Student: The target is a DUF3168 domain-containing protein from unclassified Bacteroidota.

Target sequence: MKRIYEGVAKLIQDNVFEIAWIDQDTGQLEYYTLRPGLDFPAALIDVSYTDCQNNGAGQEQRCTVEINVRLVFEVWSEANMAAPESVRDLALSFYDIIDKVRLALHARKIATGEVLYRTSVRPERREDGLKVFNMSFRCKTTEK

Starting minibinder: SDAEEIARLQVEIEALVPEVERLVEAVEGSPDAAALFIASIYQALRSGEPASYRKGVRRLRRAVRFLRRQLREQEAARQ

Backbone model:
Amino acid sequence: MKRIYEGVAKLIQDNVFEIAWIDQDTGQLEYYTLRPGLDFPAALIDVSYTDCQNNGAGQEQRCTVEINVRLVFEVWSEANMAAPESVRDLALSFYDIIDKVRLALHARKIATGEVLYRTSVRPERREDGLKVFNMSFRCKTTEK
Amino acid sequence: SDAEEIARLQVEIEALVPEVERLVEAVEGSPDAAALFIASIYQALRSGEPASYRKGVRRLRRAVRFLRRQLREQEAARQ
Repeated sequence: MKRIYEGVAKLIQDNVFEIAWIDQDTGQLEYYTLRPGLDFPAALIDVSYTDCQNNGAGQEQRCTVEINVRLVFEVWSEANMAAPESVRDLALSFYDIIDKVRLALHARKIATGEVLYRTSVRPERREDGLKVFNMSFRCKTTEK
Repeated sequence: SDAEEIARLQVEIEALVPEVERLVEAVEGSPDAAALFIASIYQALRSGEPASYRKGVRRLRRAVRFLRRQLREQEAARQ
């Protein structure tokens, strides 16, 4: 389970330079007072095993792995006047980052050999000024 | 001092940002994703902390290395 997390994290880190923070999803967006202790844009990764089936005799199992990646963006209400003018018009920029994460992960092999397939992308409604998208993936793995 | 370090890092950030923009244009044909990346760096600098400036420089340098590699790969694929 740890190796799948690390493989997903490495693919994002190596291929999406725009992501500032990659971490396990441990409730950083649910349990904060002023703001989450993250740099943005962030990718929060959750890995779960589903449908574990015995594979032969003994202790081996073949499992479906569900991976959820929460892509988290701060919404800027003002431009930094020290920043270049091009940064002041950000209306669609996070869709490009979402697509880069898809390209980094979908139909890609992580270091342990599992191949990831995207199953959904859904916006997450929030009242705290964060823009969040949930991108879900699936792979198969053998647990010994 | 912290103020001297921030001043040096700010100069480097201001040099690196146009290079990232140029490279994103060359690699992708559009700078839209670069705009949000750059905005996130400047937003972090509002803390005034030297660590935020050091991190900004590291992120920008990494972006340049990645984008230059992408350009070389695109050029090789056309041959």

Tutor: All the structures and binding outcomes we discuss are computed, and none is measured.

Student: What does the first step, E21D/A63L in the binder, do?

Tutor: Predicted binding is sharply reduced. E21 on helix 1 hydrogen-bonds to the target's S86, and A63 on helix 3 rests against its F17, but the variant cannot be placed reliably. Aspartate may fall short, or leucine may crowd F17. We keep the starting design.

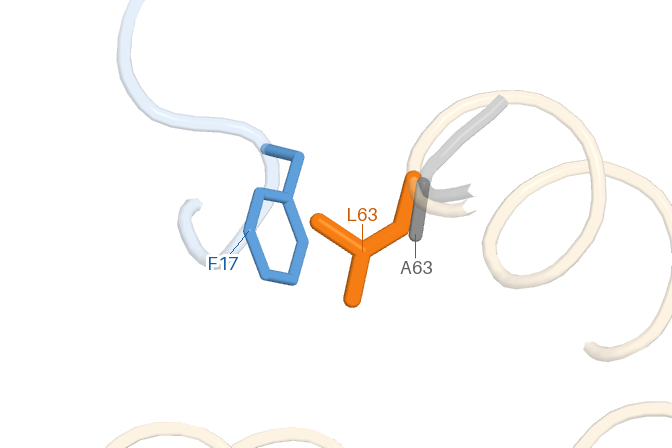
A63L, overlaid on the earlier pose near target F17, with the old side chain gray, the new one orange and target residues blue. Throughout, dashed lines are the polar contacts of just the one model drawn; the discussion ignores those that don't recur across predictions.

Student: And R46N/A63R?

Tutor: This also ranks far lower, with no trustworthy binding position. R46 on helix 2 only grazes the target's N80. Both steps enlarge A63, which suggests limited room beside target F17, though neither tests that alone.

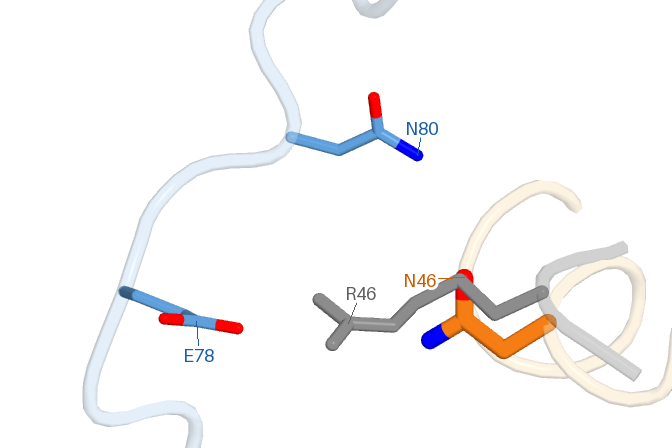
R46N, overlaid on the earlier pose, with target E78 and N80.

Student: What about K55H/R59Q, on helix 3?

Tutor: Computed binding goes down. K55 forms a salt bridge with the target's D39, while histidine, mostly uncharged, offers a hydrogen bond and packing. Glutamine at 59 still touches target A20 but loses arginine's hydrogen bond to the backbone of target E18. Both long, positive side chains may matter on this acidic surface.

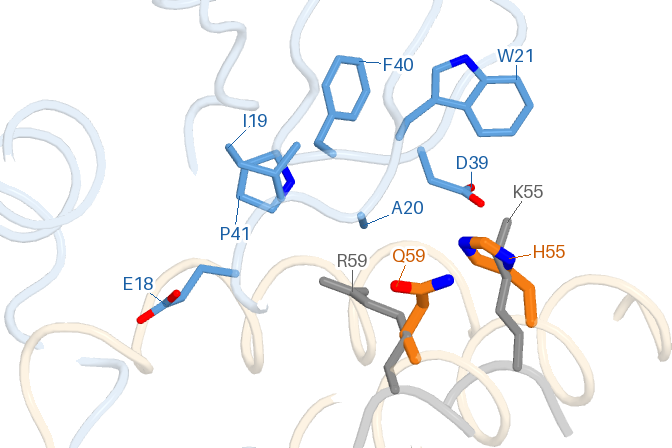
K55H and R59Q with target E18, A20, D39 and their neighbours.

Student: How does A33D/Y42K fare?

Tutor: It is expected to hurt badly, and the binder's placement becomes uncertain. A33 lies near the target's E18 and D96, which could repel an aspartate. Lysine also removes the Y42 ring that lies against target A82, A83 and P84.

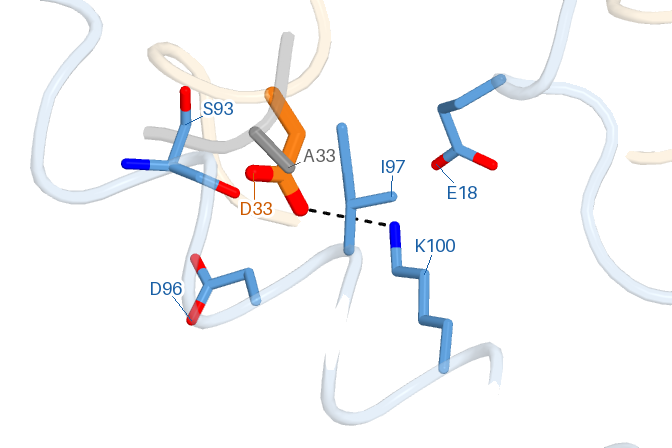
A33D among target E18, S93, D96, I97 and K100.

Student: Suppose we make Q43G/R59Y.

Tutor: Computed binding drops steeply, leaving no dependable pose. Glycine removes the side chain resting on the target's W76 and may loosen helix 2. Tyrosine probably cannot reproduce arginine's hydrogen bond to the backbone of target E18.

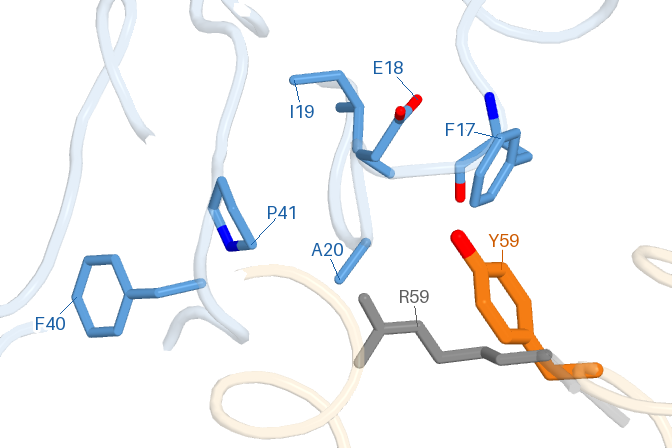
R59Y, overlaid on the earlier pose, near target F17, E18, I19 and A20.

Student: What happens with F37N/I38R?

Tutor: The variant ranks much lower and has no convincing fit. On helix 2, F37 lies against the target's F17 and E18, and I38 against its V87. Making both polar plausibly sacrifices hydrophobic packing at two sites.

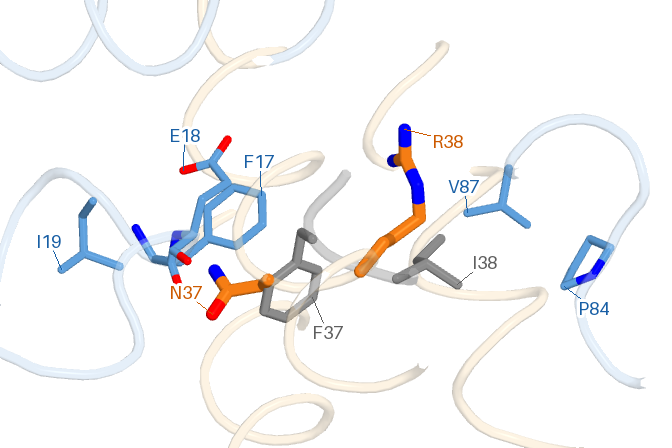
F37N and I38R, overlaid on the earlier pose, with target F17, E18, P84 and V87.

Student: And D32R/A35R, on the same helix?

Tutor: Predicted binding is improved, making this the best design so far. D32 sits close to the target's D96, negative against negative. R32 instead forms a salt bridge with it, packs against target L92 and S93, and hydrogen-bonds to S93 through the backbone. R35 trades alanine's contact with target V87 for a brush with D89. Turning repulsion into attraction is the likely benefit, although the replacements come together.

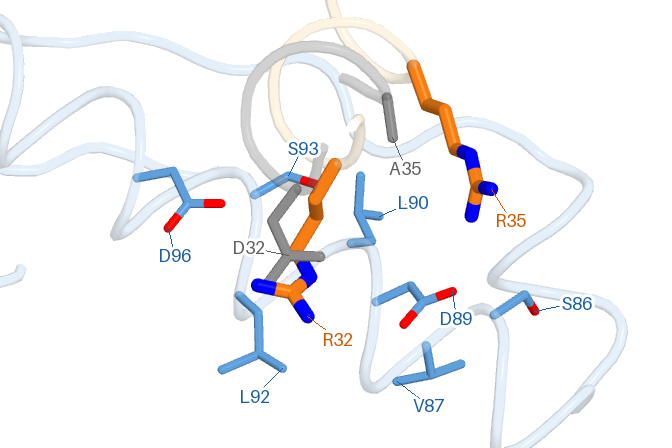
D32R and A35R with target V87, D89, L92, S93 and D96.

Student: What does E28R/Q43F add to that?

Tutor: Predicted binding is essentially unchanged, so neither replacement stays. On helix 1, R28 escapes glutamate's repulsion from the target's E18 but gives up the salt bridge with its K100. F43 touches target E74 as well as W76. Elsewhere, binder S30 and A39 gain contacts while K55 and R59 lose hydrogen bonds to the target's backbone, so gains and losses may cancel.

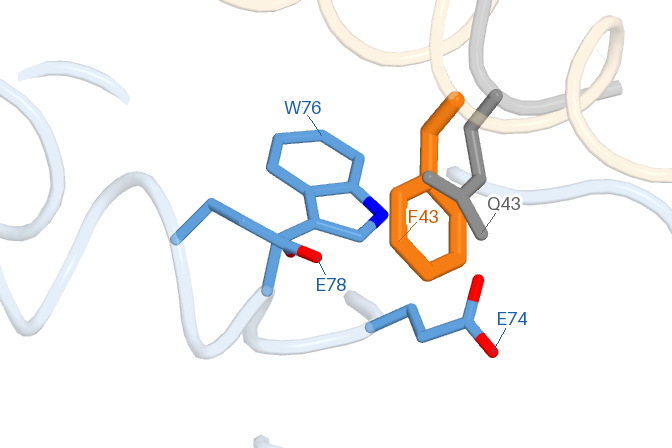
Q43F beside target E74, W76 and E78.

Student: How about K55A/R62S?

Tutor: Computed binding goes down a long way. K55 pairs with the target's D39 and hydrogen-bonds to the backbone of its A20, while R62 bonds to the backbone of its Q13. Neither short replacement keeps a lasting contact, so helix 3 appears to lose two anchors.

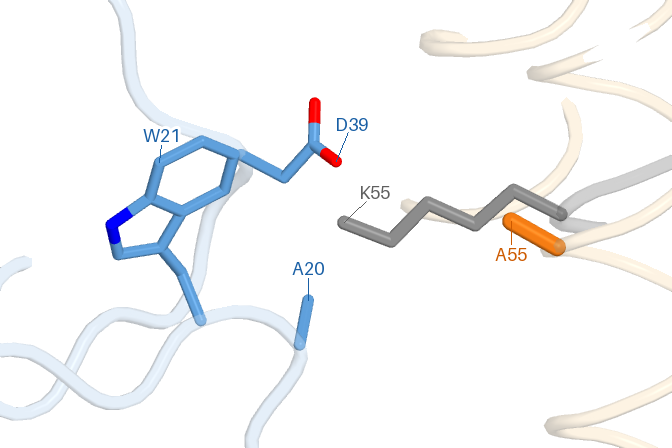
K55A with target A20, W21 and D39.

Student: What comes of Q43R/Q70E?

Tutor: It ranks higher and becomes the best design so far. R43 keeps the contact with the target's W76 and adds salt bridges to its E74 and E78, although binder K55 and R62 lose some contact. Position 70 has no stable hold on the target before or after. That points to arginine suiting an aromatic ring flanked by acids, but E70 could contribute indirectly.

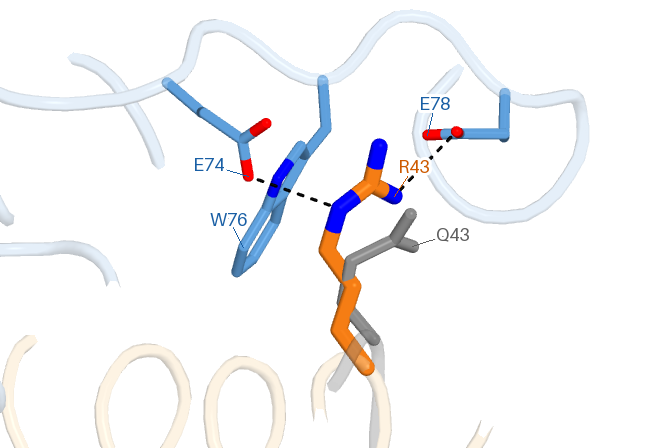
Q43R with target E74, W76 and E78.

Student: Next, A33Q/S40W?

Tutor: Predicted binding is greatly reduced, despite new contacts. Q33 leaves the target's E18 for its S93 and D96, hydrogen-bonding to S93. W40 touches target P41, F73 and I97 in addition to the W76 that serine meets. Binder L36 loses target I97, so crowding is possible, but the contacts do not explain so large a drop.

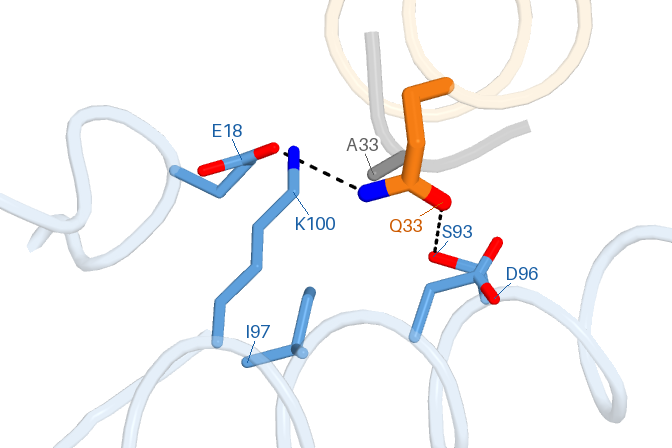
A33Q with target E18, S93, D96, I97 and K100.

Student: And L36V/R59V?

Tutor: Together they are expected to hurt severely, and no reliable complex emerges. L36 reaches a largely hydrophobic patch formed by the target's P41, L90, S93, F94 and I97. Valine is shorter and less comfortable in a helix, and at 59 it cannot supply the hydrogen bond to target E18.

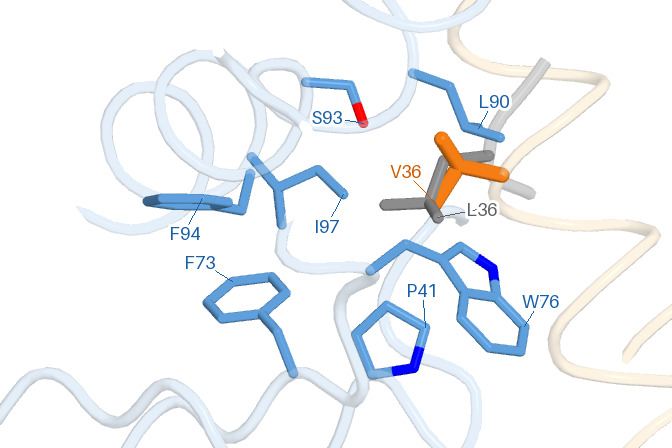
L36V facing target P41, L90, S93, F94 and I97.

Student: Where does K55L/F66N land?

Tutor: It ranks far lower, with its position on the target unresolved. Leucine cannot make lysine's salt bridge to the target's D39 or hydrogen bond to its A20. Further along helix 3, asparagine removes the hydrophobic ring lying against target N15 and F17. Either loss could be responsible.

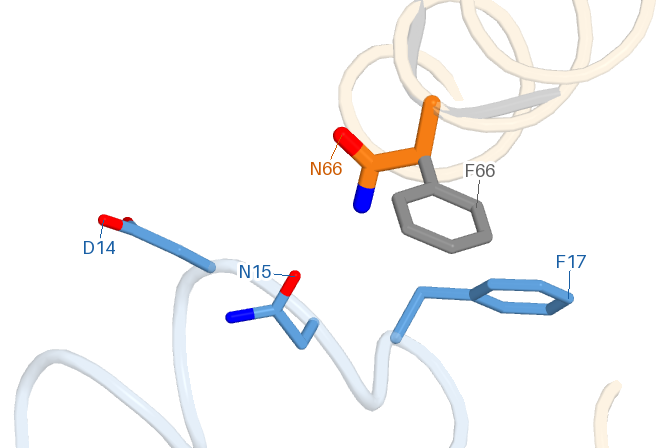
F66N, overlaid on the earlier pose, with target D14, N15 and F17.

Student: What is the result of R32K/A39E?

Tutor: Computed binding falls sharply. K32 remains positive, but its salt bridge goes to the target's D89 instead of D96, and arginine's packing on target L92 and S93 disappears. E39 touches target W76 as alanine does, perhaps at the cost of burying a charge. We cannot separate the two effects.

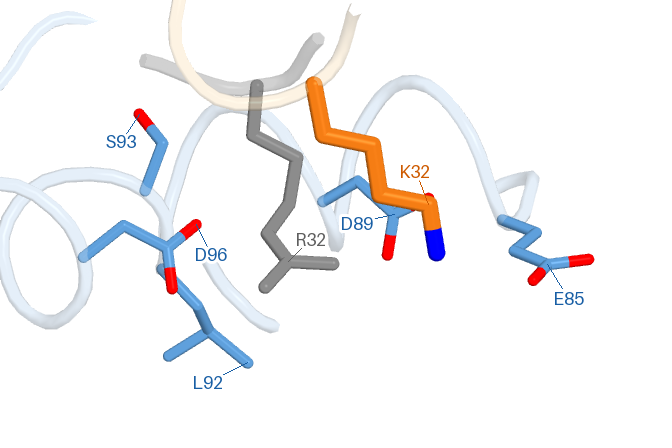
R32K with target E85, D89, L92, S93 and D96.

Student: And F37Y/K55Y?

Tutor: Predicted binding is reduced. Y37 keeps the contacts with the target's F17 and E18 and adds its A20. Y55 hydrogen-bonds to target D39 but has no charge for a salt bridge. Binder R59 also loses its hold on target E18 and A20, and these losses apparently outweigh the contacts gained along helix 2.

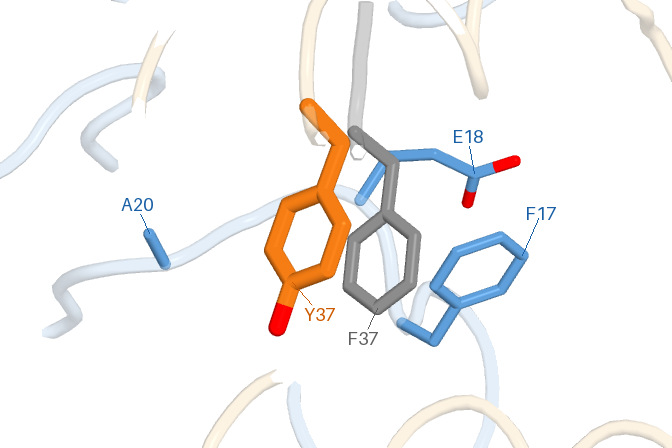
F37Y beside target F17, E18 and A20.

Student: What about K55R/R59F?

Tutor: That ranks much lower, and the binder has no credible placement. Arginine at 55 could in principle still pair with the target's D39, whereas phenylalanine at 59 cannot hydrogen-bond to its E18. I suspect the loss of R59, though R55 may also fit poorly.

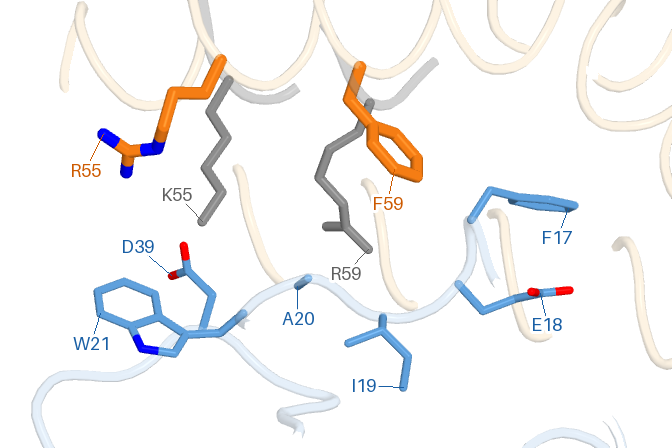
K55R and R59F, overlaid on the earlier pose, with target E18, A20 and D39.

Student: How does A33S/F66I compare?

Tutor: Computed binding goes up, and we carry both forward in the best design so far. I66 keeps the contacts with the target's N15 and F17 and adds its D14. S33 only skims target F17, E18 and K100. Binder V24 now meets target F17, and R62 regains its hydrogen bond to Q13, while L36 shifts from target F94 and I97 toward D89. The binder may be settling more closely around F17, but neither replacement can take sole credit.

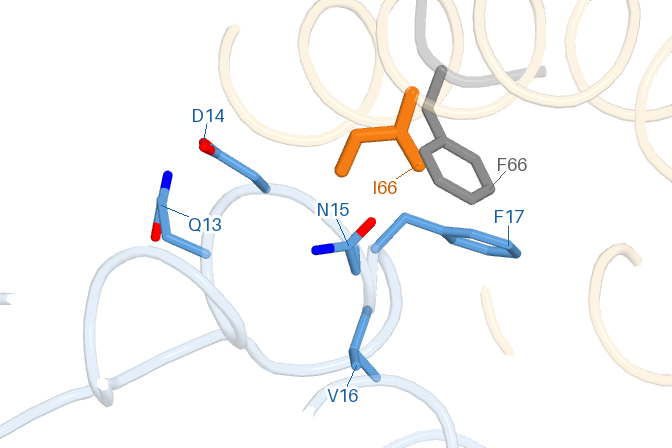
F66I with target Q13, D14, N15, V16 and F17.

Student: And L36Q/R62Y?

Tutor: Predicted binding is heavily reduced, with no secure pose. R62 now hydrogen-bonds to the backbone of the target's Q13, V16, F17 and I19, a network that tyrosine's lone hydroxyl is unlikely to match. Glutamine also puts a polar group where L36 rests against target D89 and S93.

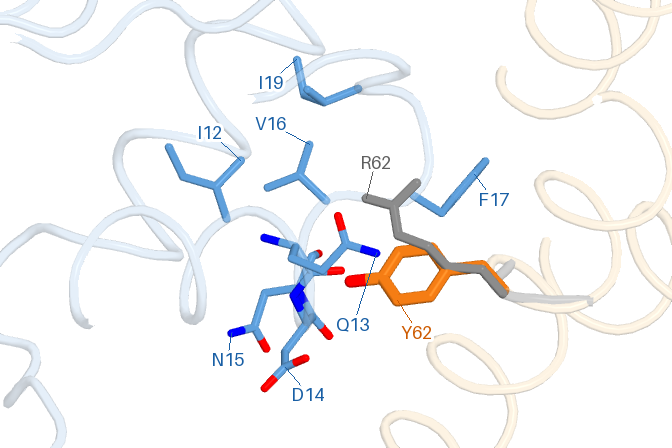
R62Y, overlaid on the earlier pose, with target Q13, V16, F17, I19 and their neighbours.

Student: What does L36E/K55I do?

Tutor: It ranks lower, and neither new side chain holds on to the target. Glutamate loses leucine's packing on the target's D89 and S93, possibly through repulsion from D89. Isoleucine gives up the salt bridge with target D39.

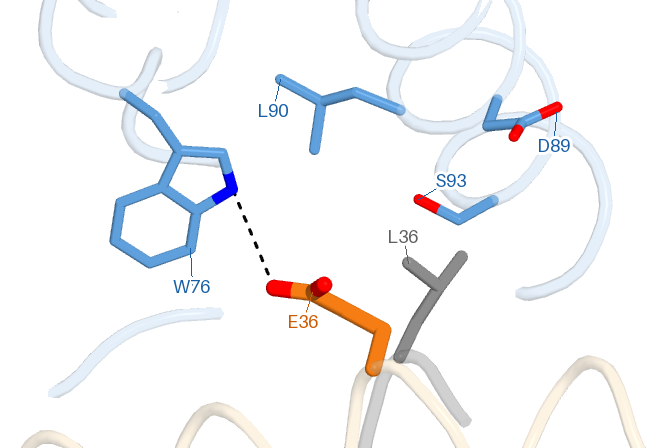
L36E with target W76, D89, L90 and S93.

Student: Which design is best overall, and what does this target want?

Tutor: The one carrying D32R/A33S/A35R/Q43R/F66I/Q70E, whose predicted binding is greatly improved over the start, with a confidently modelled interface.

Final sequence: SDAEEIARLQVEIEALVPEVERLVEAVEGSPRSARLFIASIYRALRSGEPASYRKGVRRLRRAVRILRRELREQEAARQ

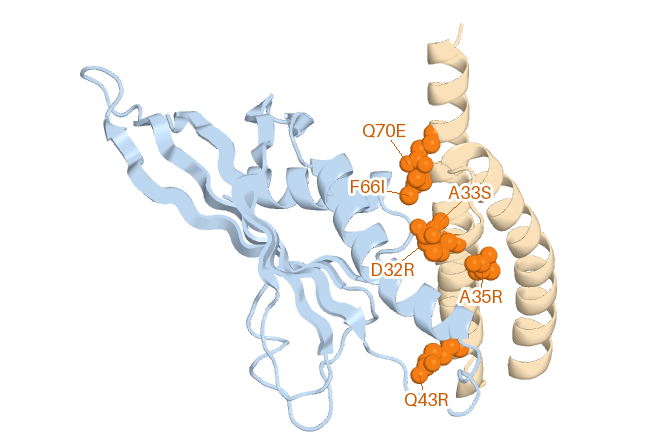
The final complex, with the target pale blue, the binder pale orange and side chains that differ from the start as orange spheres.

Tutor: The predictions favor hydrophobic packing around the target's F17, supplied by binder V24, F37, A63, I66 and L67, together with positive side chains facing the target's acids. Binder R32 pairs with target D96, R35 with D89, and K55 with D39. Binder R43 rests on target W76, though its earlier salt bridges are absent from the final model. Binder E28 shows that charge is local, since it pairs with target K100.

On helix 3, the predictions favor long hydrogen-bond donors. Binder R59 reaches the backbone of target E18, R62 grips the backbone of the stretch from Q13 to I19, and R69 bonds to target D14 and N15. They also favor keeping leucine at binder position 36 and small residues at 33, 39, 40 and 63.

Because the replacements come in pairs, these preferences are inferences. With that caution, avoid acidic residues facing the target's D89 and D96, strongly polar replacements for binder F37 or I66, and replacing K55, R59 or R62. Extra contacts alone do not guarantee better predicted binding.